Scientist: Which surface of the DUF4825 domain-containing protein from Bacillaceae does this 68-residue minibinder cover?

The target sequence is: MTKKLLLLLMSFSLLLNGCSSVENAKEDIFGFKGTYIGDANTLGNMIRQLPSAEYFEGMELKTKEKPYGMVLAYSIEDEPVNEAAVKKTVLANAAFLFALVKNADWITFAFGDQRYTVTKEDLQKWYGKELASFKSADDLENLIQISLRDGMKVDEFFNDMNKAQDSL

The starting binder is: MTIAIDEANETVVVSDDDGETRVPLATADDAELEEAGRRLLEALSGDADVRDRELRAFRRRLRRFLAR

Colleague: It covers an exposed strand and a neighbouring helix. The binder's first strand pairs with the backbone of target Met59 and Leu61, its second strand and adjoining loop meet the target helix from Ala40 to Arg48, and its second helix lies over target Glu57 to Glu60. All structures and binding effects here are computed, not measured.

Scientist: Call the best binder so far the parent. What does the replacement I3Q do to it?

Colleague: Predicted binding is greatly reduced. Binder Ile3, in the first strand, shares a backbone hydrogen bond with target Met59, and the variant cannot be placed reliably. Glutamine has the same backbone groups, so isoleucine may matter for supporting the strand.

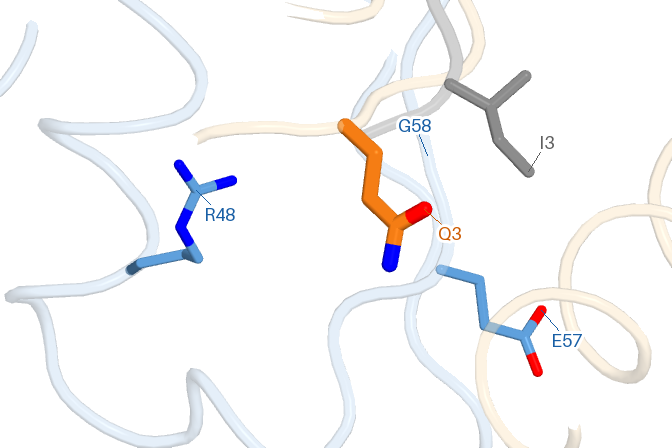
I3Q is overlaid on the parent's pose near target Arg48, Glu57 and Gly58, with the old side chain gray, the new orange and the target blue. Here and below, any dashes link polar atoms that lie close in one sampled model; some don't hold up in repeat predictions, and the text doesn't count them.

Scientist: And I5G, along that strand?

Colleague: It ranks far lower, with no dependable binding geometry. Binder Ile5 pairs with target Met59 and Leu61 and rests against Glu60. Glycine removes the side chain and probably loosens the pairing.

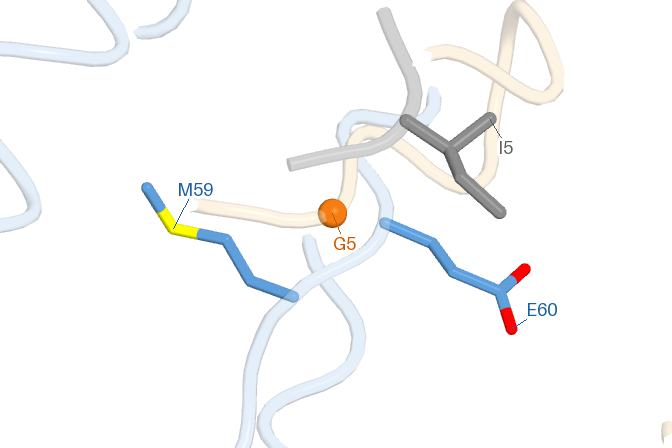
I5G is overlaid on the parent's pose beside target Met59 and Glu60.

Scientist: What about T2Q with V13I?

Colleague: The pair underperforms badly in silico. In the parent's sheet, Thr2 touches target Gly44 and hydrogen-bonds to Arg48, while binder Val13 meets target Ala40. Both replacements add bulk, but the new arrangement is uncertain and neither can be singled out.

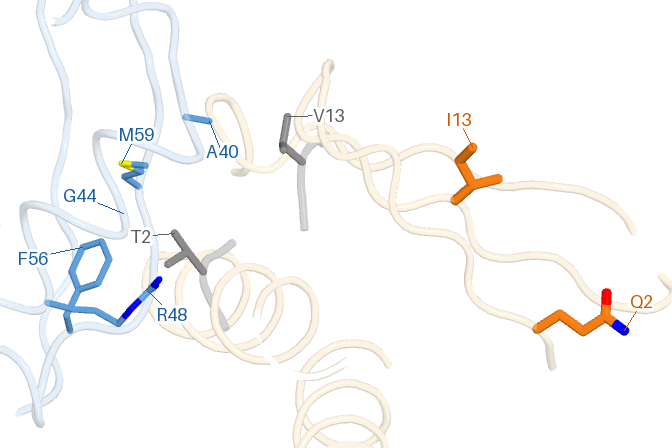
T2Q and V13I are overlaid on the parent's pose near target Ala40, Gly44 and Arg48.

Scientist: Suppose I3Q comes with E7R?

Colleague: That ranks far lower, without a trustworthy pose. The parent's loop residue Glu7 contacts target Leu61 through Lys64. Since I3Q alone has a similar effect, this says little about reversing the charge.

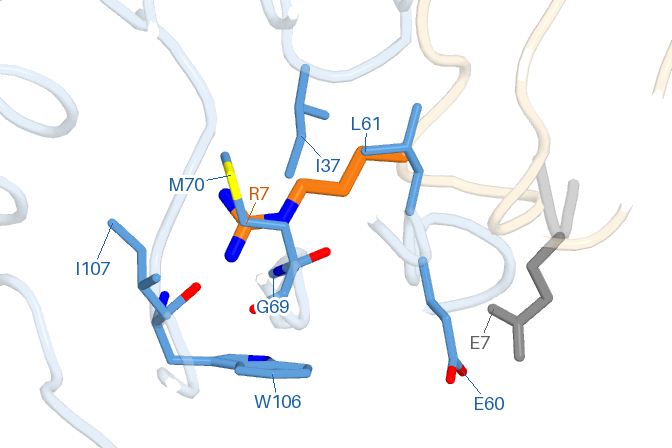
E7R is overlaid on the parent's pose near target Glu60 and Leu61.

Scientist: How does R61L fare, in the second helix?

Colleague: It is predicted to be strongly deleterious. Binder Arg61 lies against target Glu57, and the variant has no reliable placement. A long, positive side chain plausibly suits that acidic neighbour better than leucine.

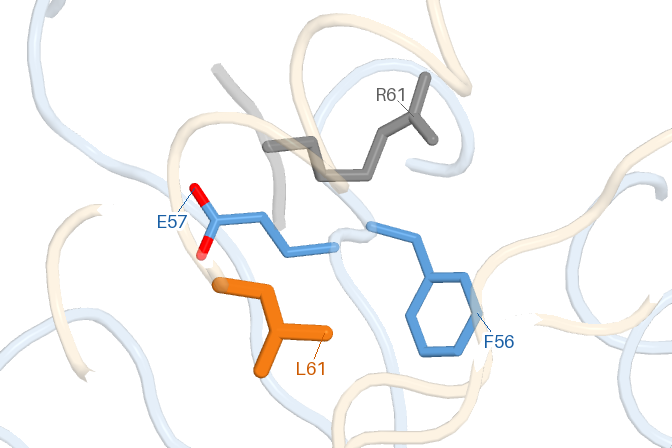
R61L is overlaid on the parent's pose beside target Phe56 and Glu57.

Scientist: And D16A with D30E?

Colleague: This design outperforms the parent in silico and takes its place. Binder position 16, in the second strand, only grazes target Asn41 and Arg48 before and after, and position 30, in the first helix, has no lasting target contact. Binder Arg68 even loses its salt bridge to target Glu60, so the contacts don't explain the gain.

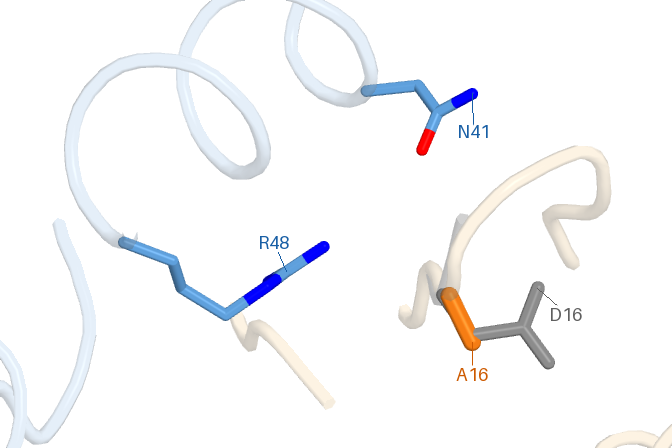
D16A is shown beside target Asn41 and Arg48.

Scientist: What happens with T2F?

Colleague: Predicted binding is improved, and this becomes the parent. Where threonine met target Gly44 and Arg48, the ring nestles against Gly44, Phe56, Gly58 and Met59. It probably fills nonpolar space left open by the glycines. Binder Ser15 and Ala16 gain hydrogen bonds to target Asn41, and binder Ala8 reaches target Lys64, although binder Glu7 loses its backbone bond to target Leu61 and some packing.

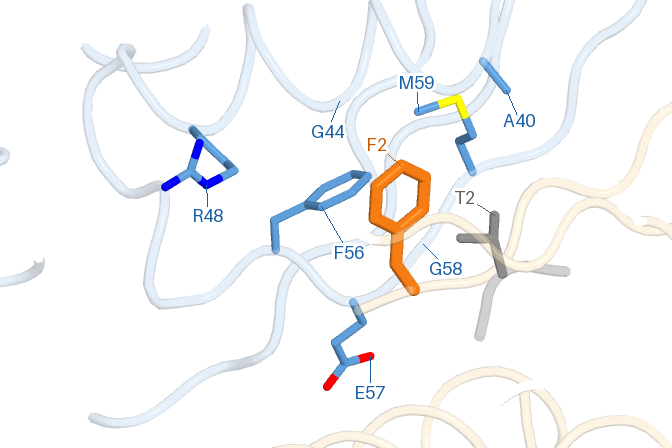
T2F is shown among target Gly44, Phe56, Gly58 and Met59.

Scientist: How about A4G with F65R?

Colleague: It ranks far lower, and its position on the target is unresolved. Ala4 in the parent's first strand touches target Met59, while Phe65 in its second helix covers target Glu57, Gly58, Met59 and Ala73. A looser strand, a charge replacing the ring, or both could be responsible.

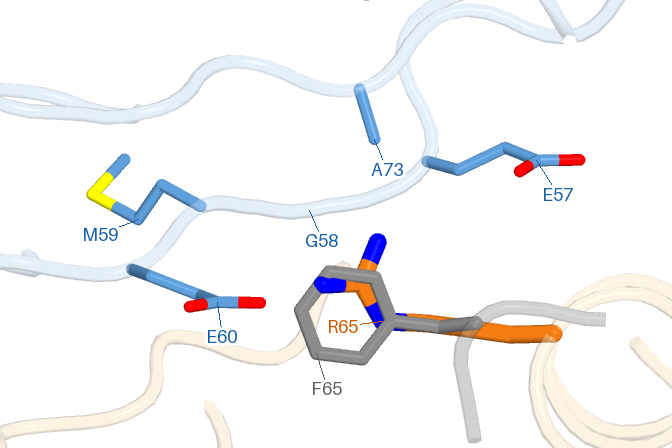
F65R is shown near target Gly58, Met59 and Ala73.

Scientist: And R61P with F65L?

Colleague: Predicted binding is reduced. Binder Pro61 still touches target Glu57 but lacks arginine's hydrogen bond to the backbone of target Phe56. Of the ring's contacts, binder Leu65 keeps only target Gly58. Proline may also distort the helix, and these effects can't be separated.

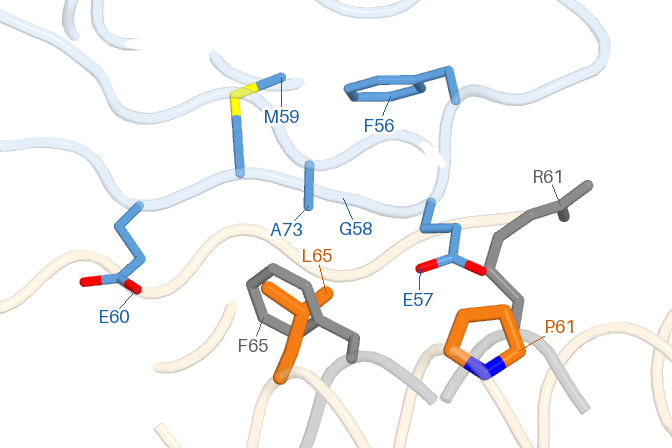
F65L and R61P are shown with target Phe56 through Glu60 and Ala73.

Scientist: What does F2I with E7V give?

Colleague: A much lower ranking, with no credible pose. The design gives up both the ring beside target Phe56 and the salt bridge that binder Glu7 now makes with target Lys62. Either loss could matter.

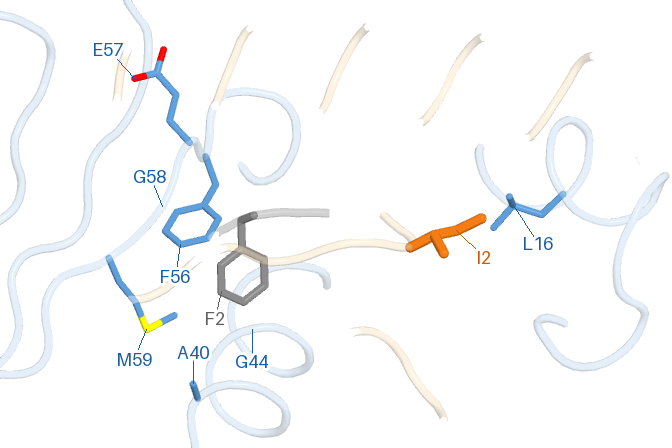
F2I is overlaid on the parent's pose near target Gly44, Phe56 and Met59.

Scientist: And A8Q, in the loop after the first strand?

Colleague: It underperforms in silico. Binder Ala8 sits against target Lys64, whereas glutamine contacts Thr63 instead. A small side chain may fit this meeting of loops better.

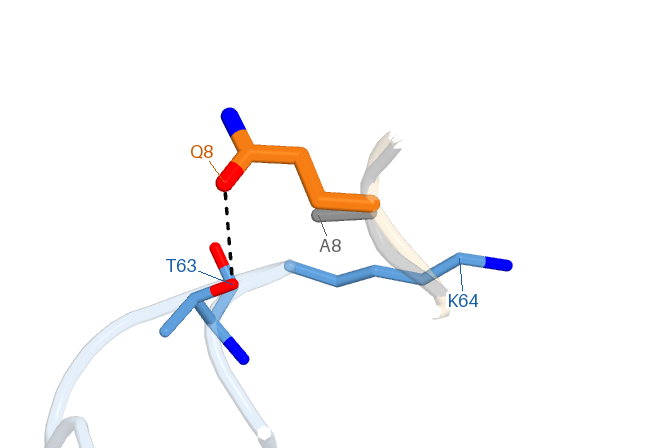
A8Q is shown beside target Thr63 and Lys64.

Scientist: What about F2M with A8S?

Colleague: Together they are predicted to be highly deleterious. Binder Met2 keeps most of the ring's partners, trading target Gly58 for Ala40, and binder Ser8 leaves target Lys64 to hydrogen-bond with Thr63. Binder Glu7 regains its earlier contacts, but Ser15 and Ala16 lose their bonds to target Asn41. That shift may be costly, whichever replacement drives it.

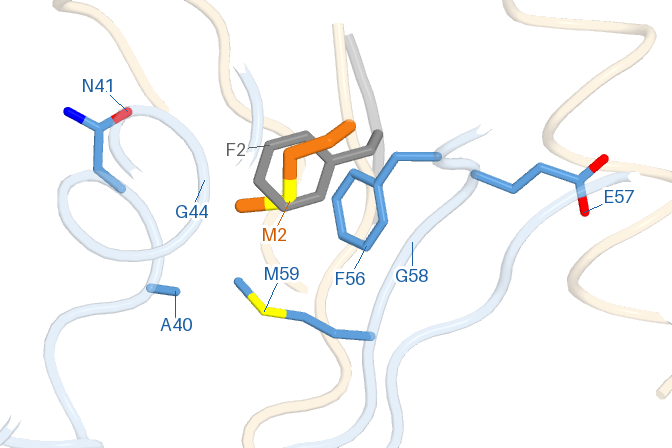
F2M is shown among target Ala40, Gly44, Phe56 and Met59.

Scientist: How does D17W with R68Q compare?

Colleague: Predicted binding is essentially unchanged, so the parent stays. Binder loop position 17 trades a salt bridge with target Arg48 for backbone hydrogen bonds to Asn41 and Asn45. At the binder's end, Gln68 hydrogen-bonds to target Glu57, giving up Glu60 and Ala73 but removing a like charge near target Arg115. Gains and losses may cancel.

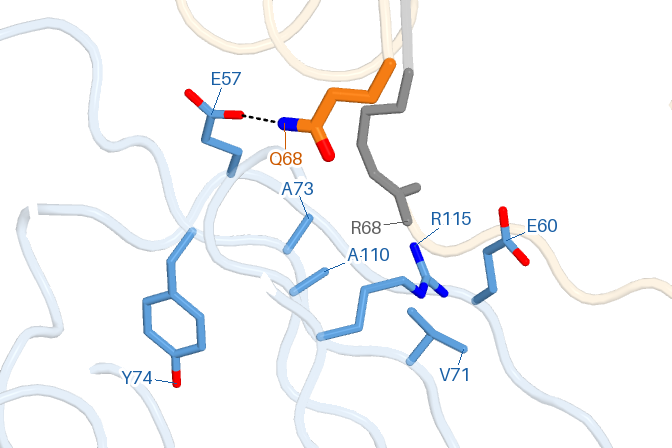
R68Q is shown with target Glu57, Glu60, Ala73 and Arg115.

Scientist: And E7Y?

Colleague: That ranks lower. Binder Glu7 forms a salt bridge with target Lys62 despite lying near acidic Glu60. Tyrosine touches both and hydrogen-bonds to Glu60, which apparently doesn't make up for the charge pair.

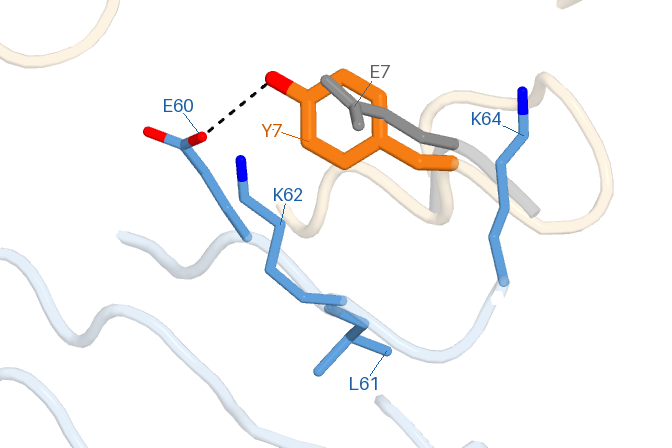
E7Y is shown beside target Glu60 and Lys62.

Scientist: What about E7L?

Colleague: Predicted binding is sharply reduced. Leucine cannot bridge to target Lys62 and merely brushes Glu60, Leu61 and Lys64, while binder Arg68 loses its bridge to target Glu60. Taken with tyrosine, this suggests the site prefers polar interactions.

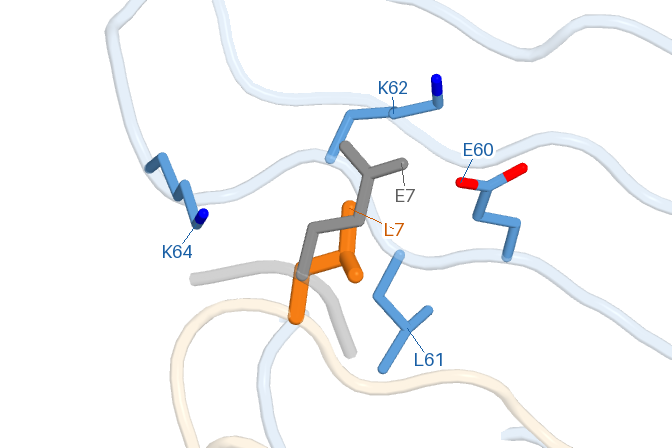
E7L is shown with target Glu60, Leu61, Lys62 and Lys64.

Scientist: And F2I with R64H?

Colleague: It underperforms by a wide margin in silico. Binder Ile2 retains only target Phe56. In the binder's second helix, His64 offers target Glu57 a hydrogen bond in place of a salt bridge. Lost packing and lost charge may both contribute.

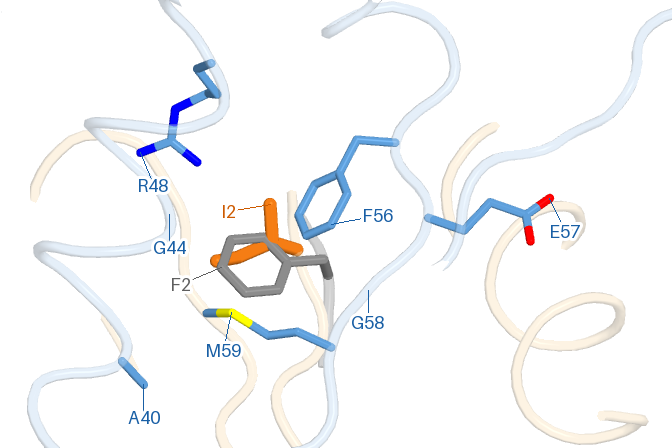
F2I is shown among target Gly44, Phe56, Gly58 and Met59.

Scientist: How does F2T with R68Q do?

Colleague: It is predicted to be deleterious. Binder Thr2 keeps only target Gly44, binder Gln68 loses the bridge to target Glu60, and binder Ser15 and Ala16 lose their bonds to target Asn41. The earlier T2F result points toward the missing ring, though R68Q may contribute.

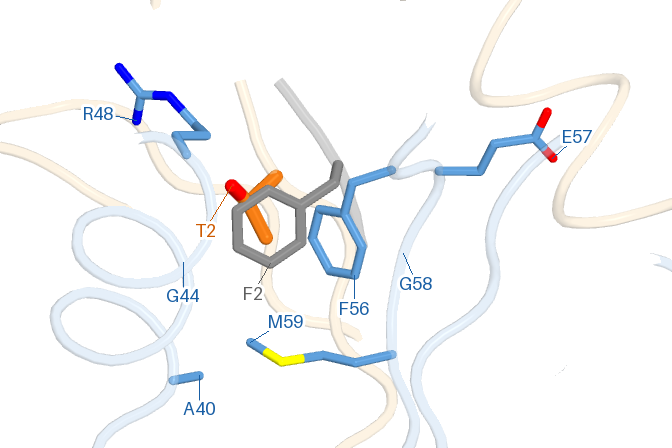
F2T is shown near target Gly44, Arg48, Phe56 and Met59.

Scientist: And V50K?

Colleague: It is predicted to be about neutral and isn't kept. Neither side chain, in the binder's second helix, makes a persistent target contact, which fits that result.

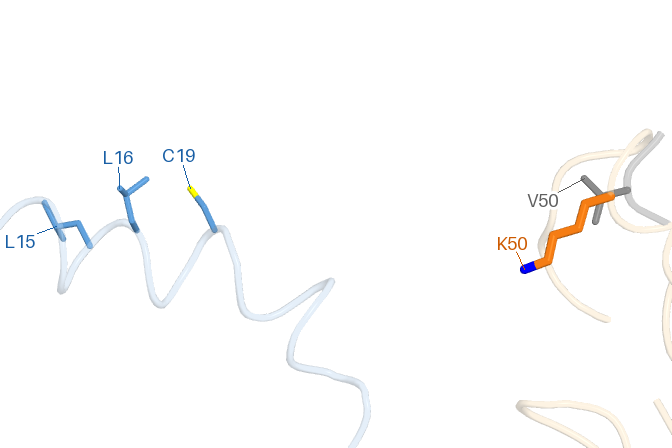
V50K is shown with target Leu15, Leu16 and Cys19.

Scientist: Which design is best overall?

Colleague: The one carrying T2F, D16A and D30E, which ranks far higher than the start and has a confidently predicted interface.

Its sequence is: MFIAIDEANETVVVSADDGETRVPLATADEAELEEAGRRLLEALSGDADVRDRELRAFRRRLRRFLAR

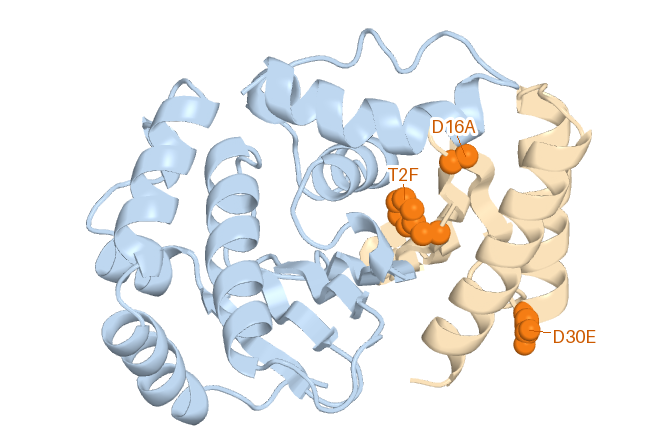
The final complex shows the target in pale blue and the binder in pale orange, with the T2F, D16A and D30E side chains as orange spheres.

Scientist: So what does this target want from a binder?

Colleague: The predictions favor a binder strand paired with target Met59 and Leu61, with strand-forming isoleucines at positions 3 and 5. They favor an aromatic ring at binder position 2, between the target's helix and strand, and probably another at 65 over target Gly58, Met59 and Ala73, though that one never changes alone.

Around this core, they favor binder Glu7 opposite target Lys62, a small alanine at binder position 8, and binder Arg61, perhaps also Arg64, beside target Glu57. They disfavor glycine in the pairing strand, smaller or more flexible substitutes for the rings, and leucine in place of the charged residues at binder positions 7 and 61.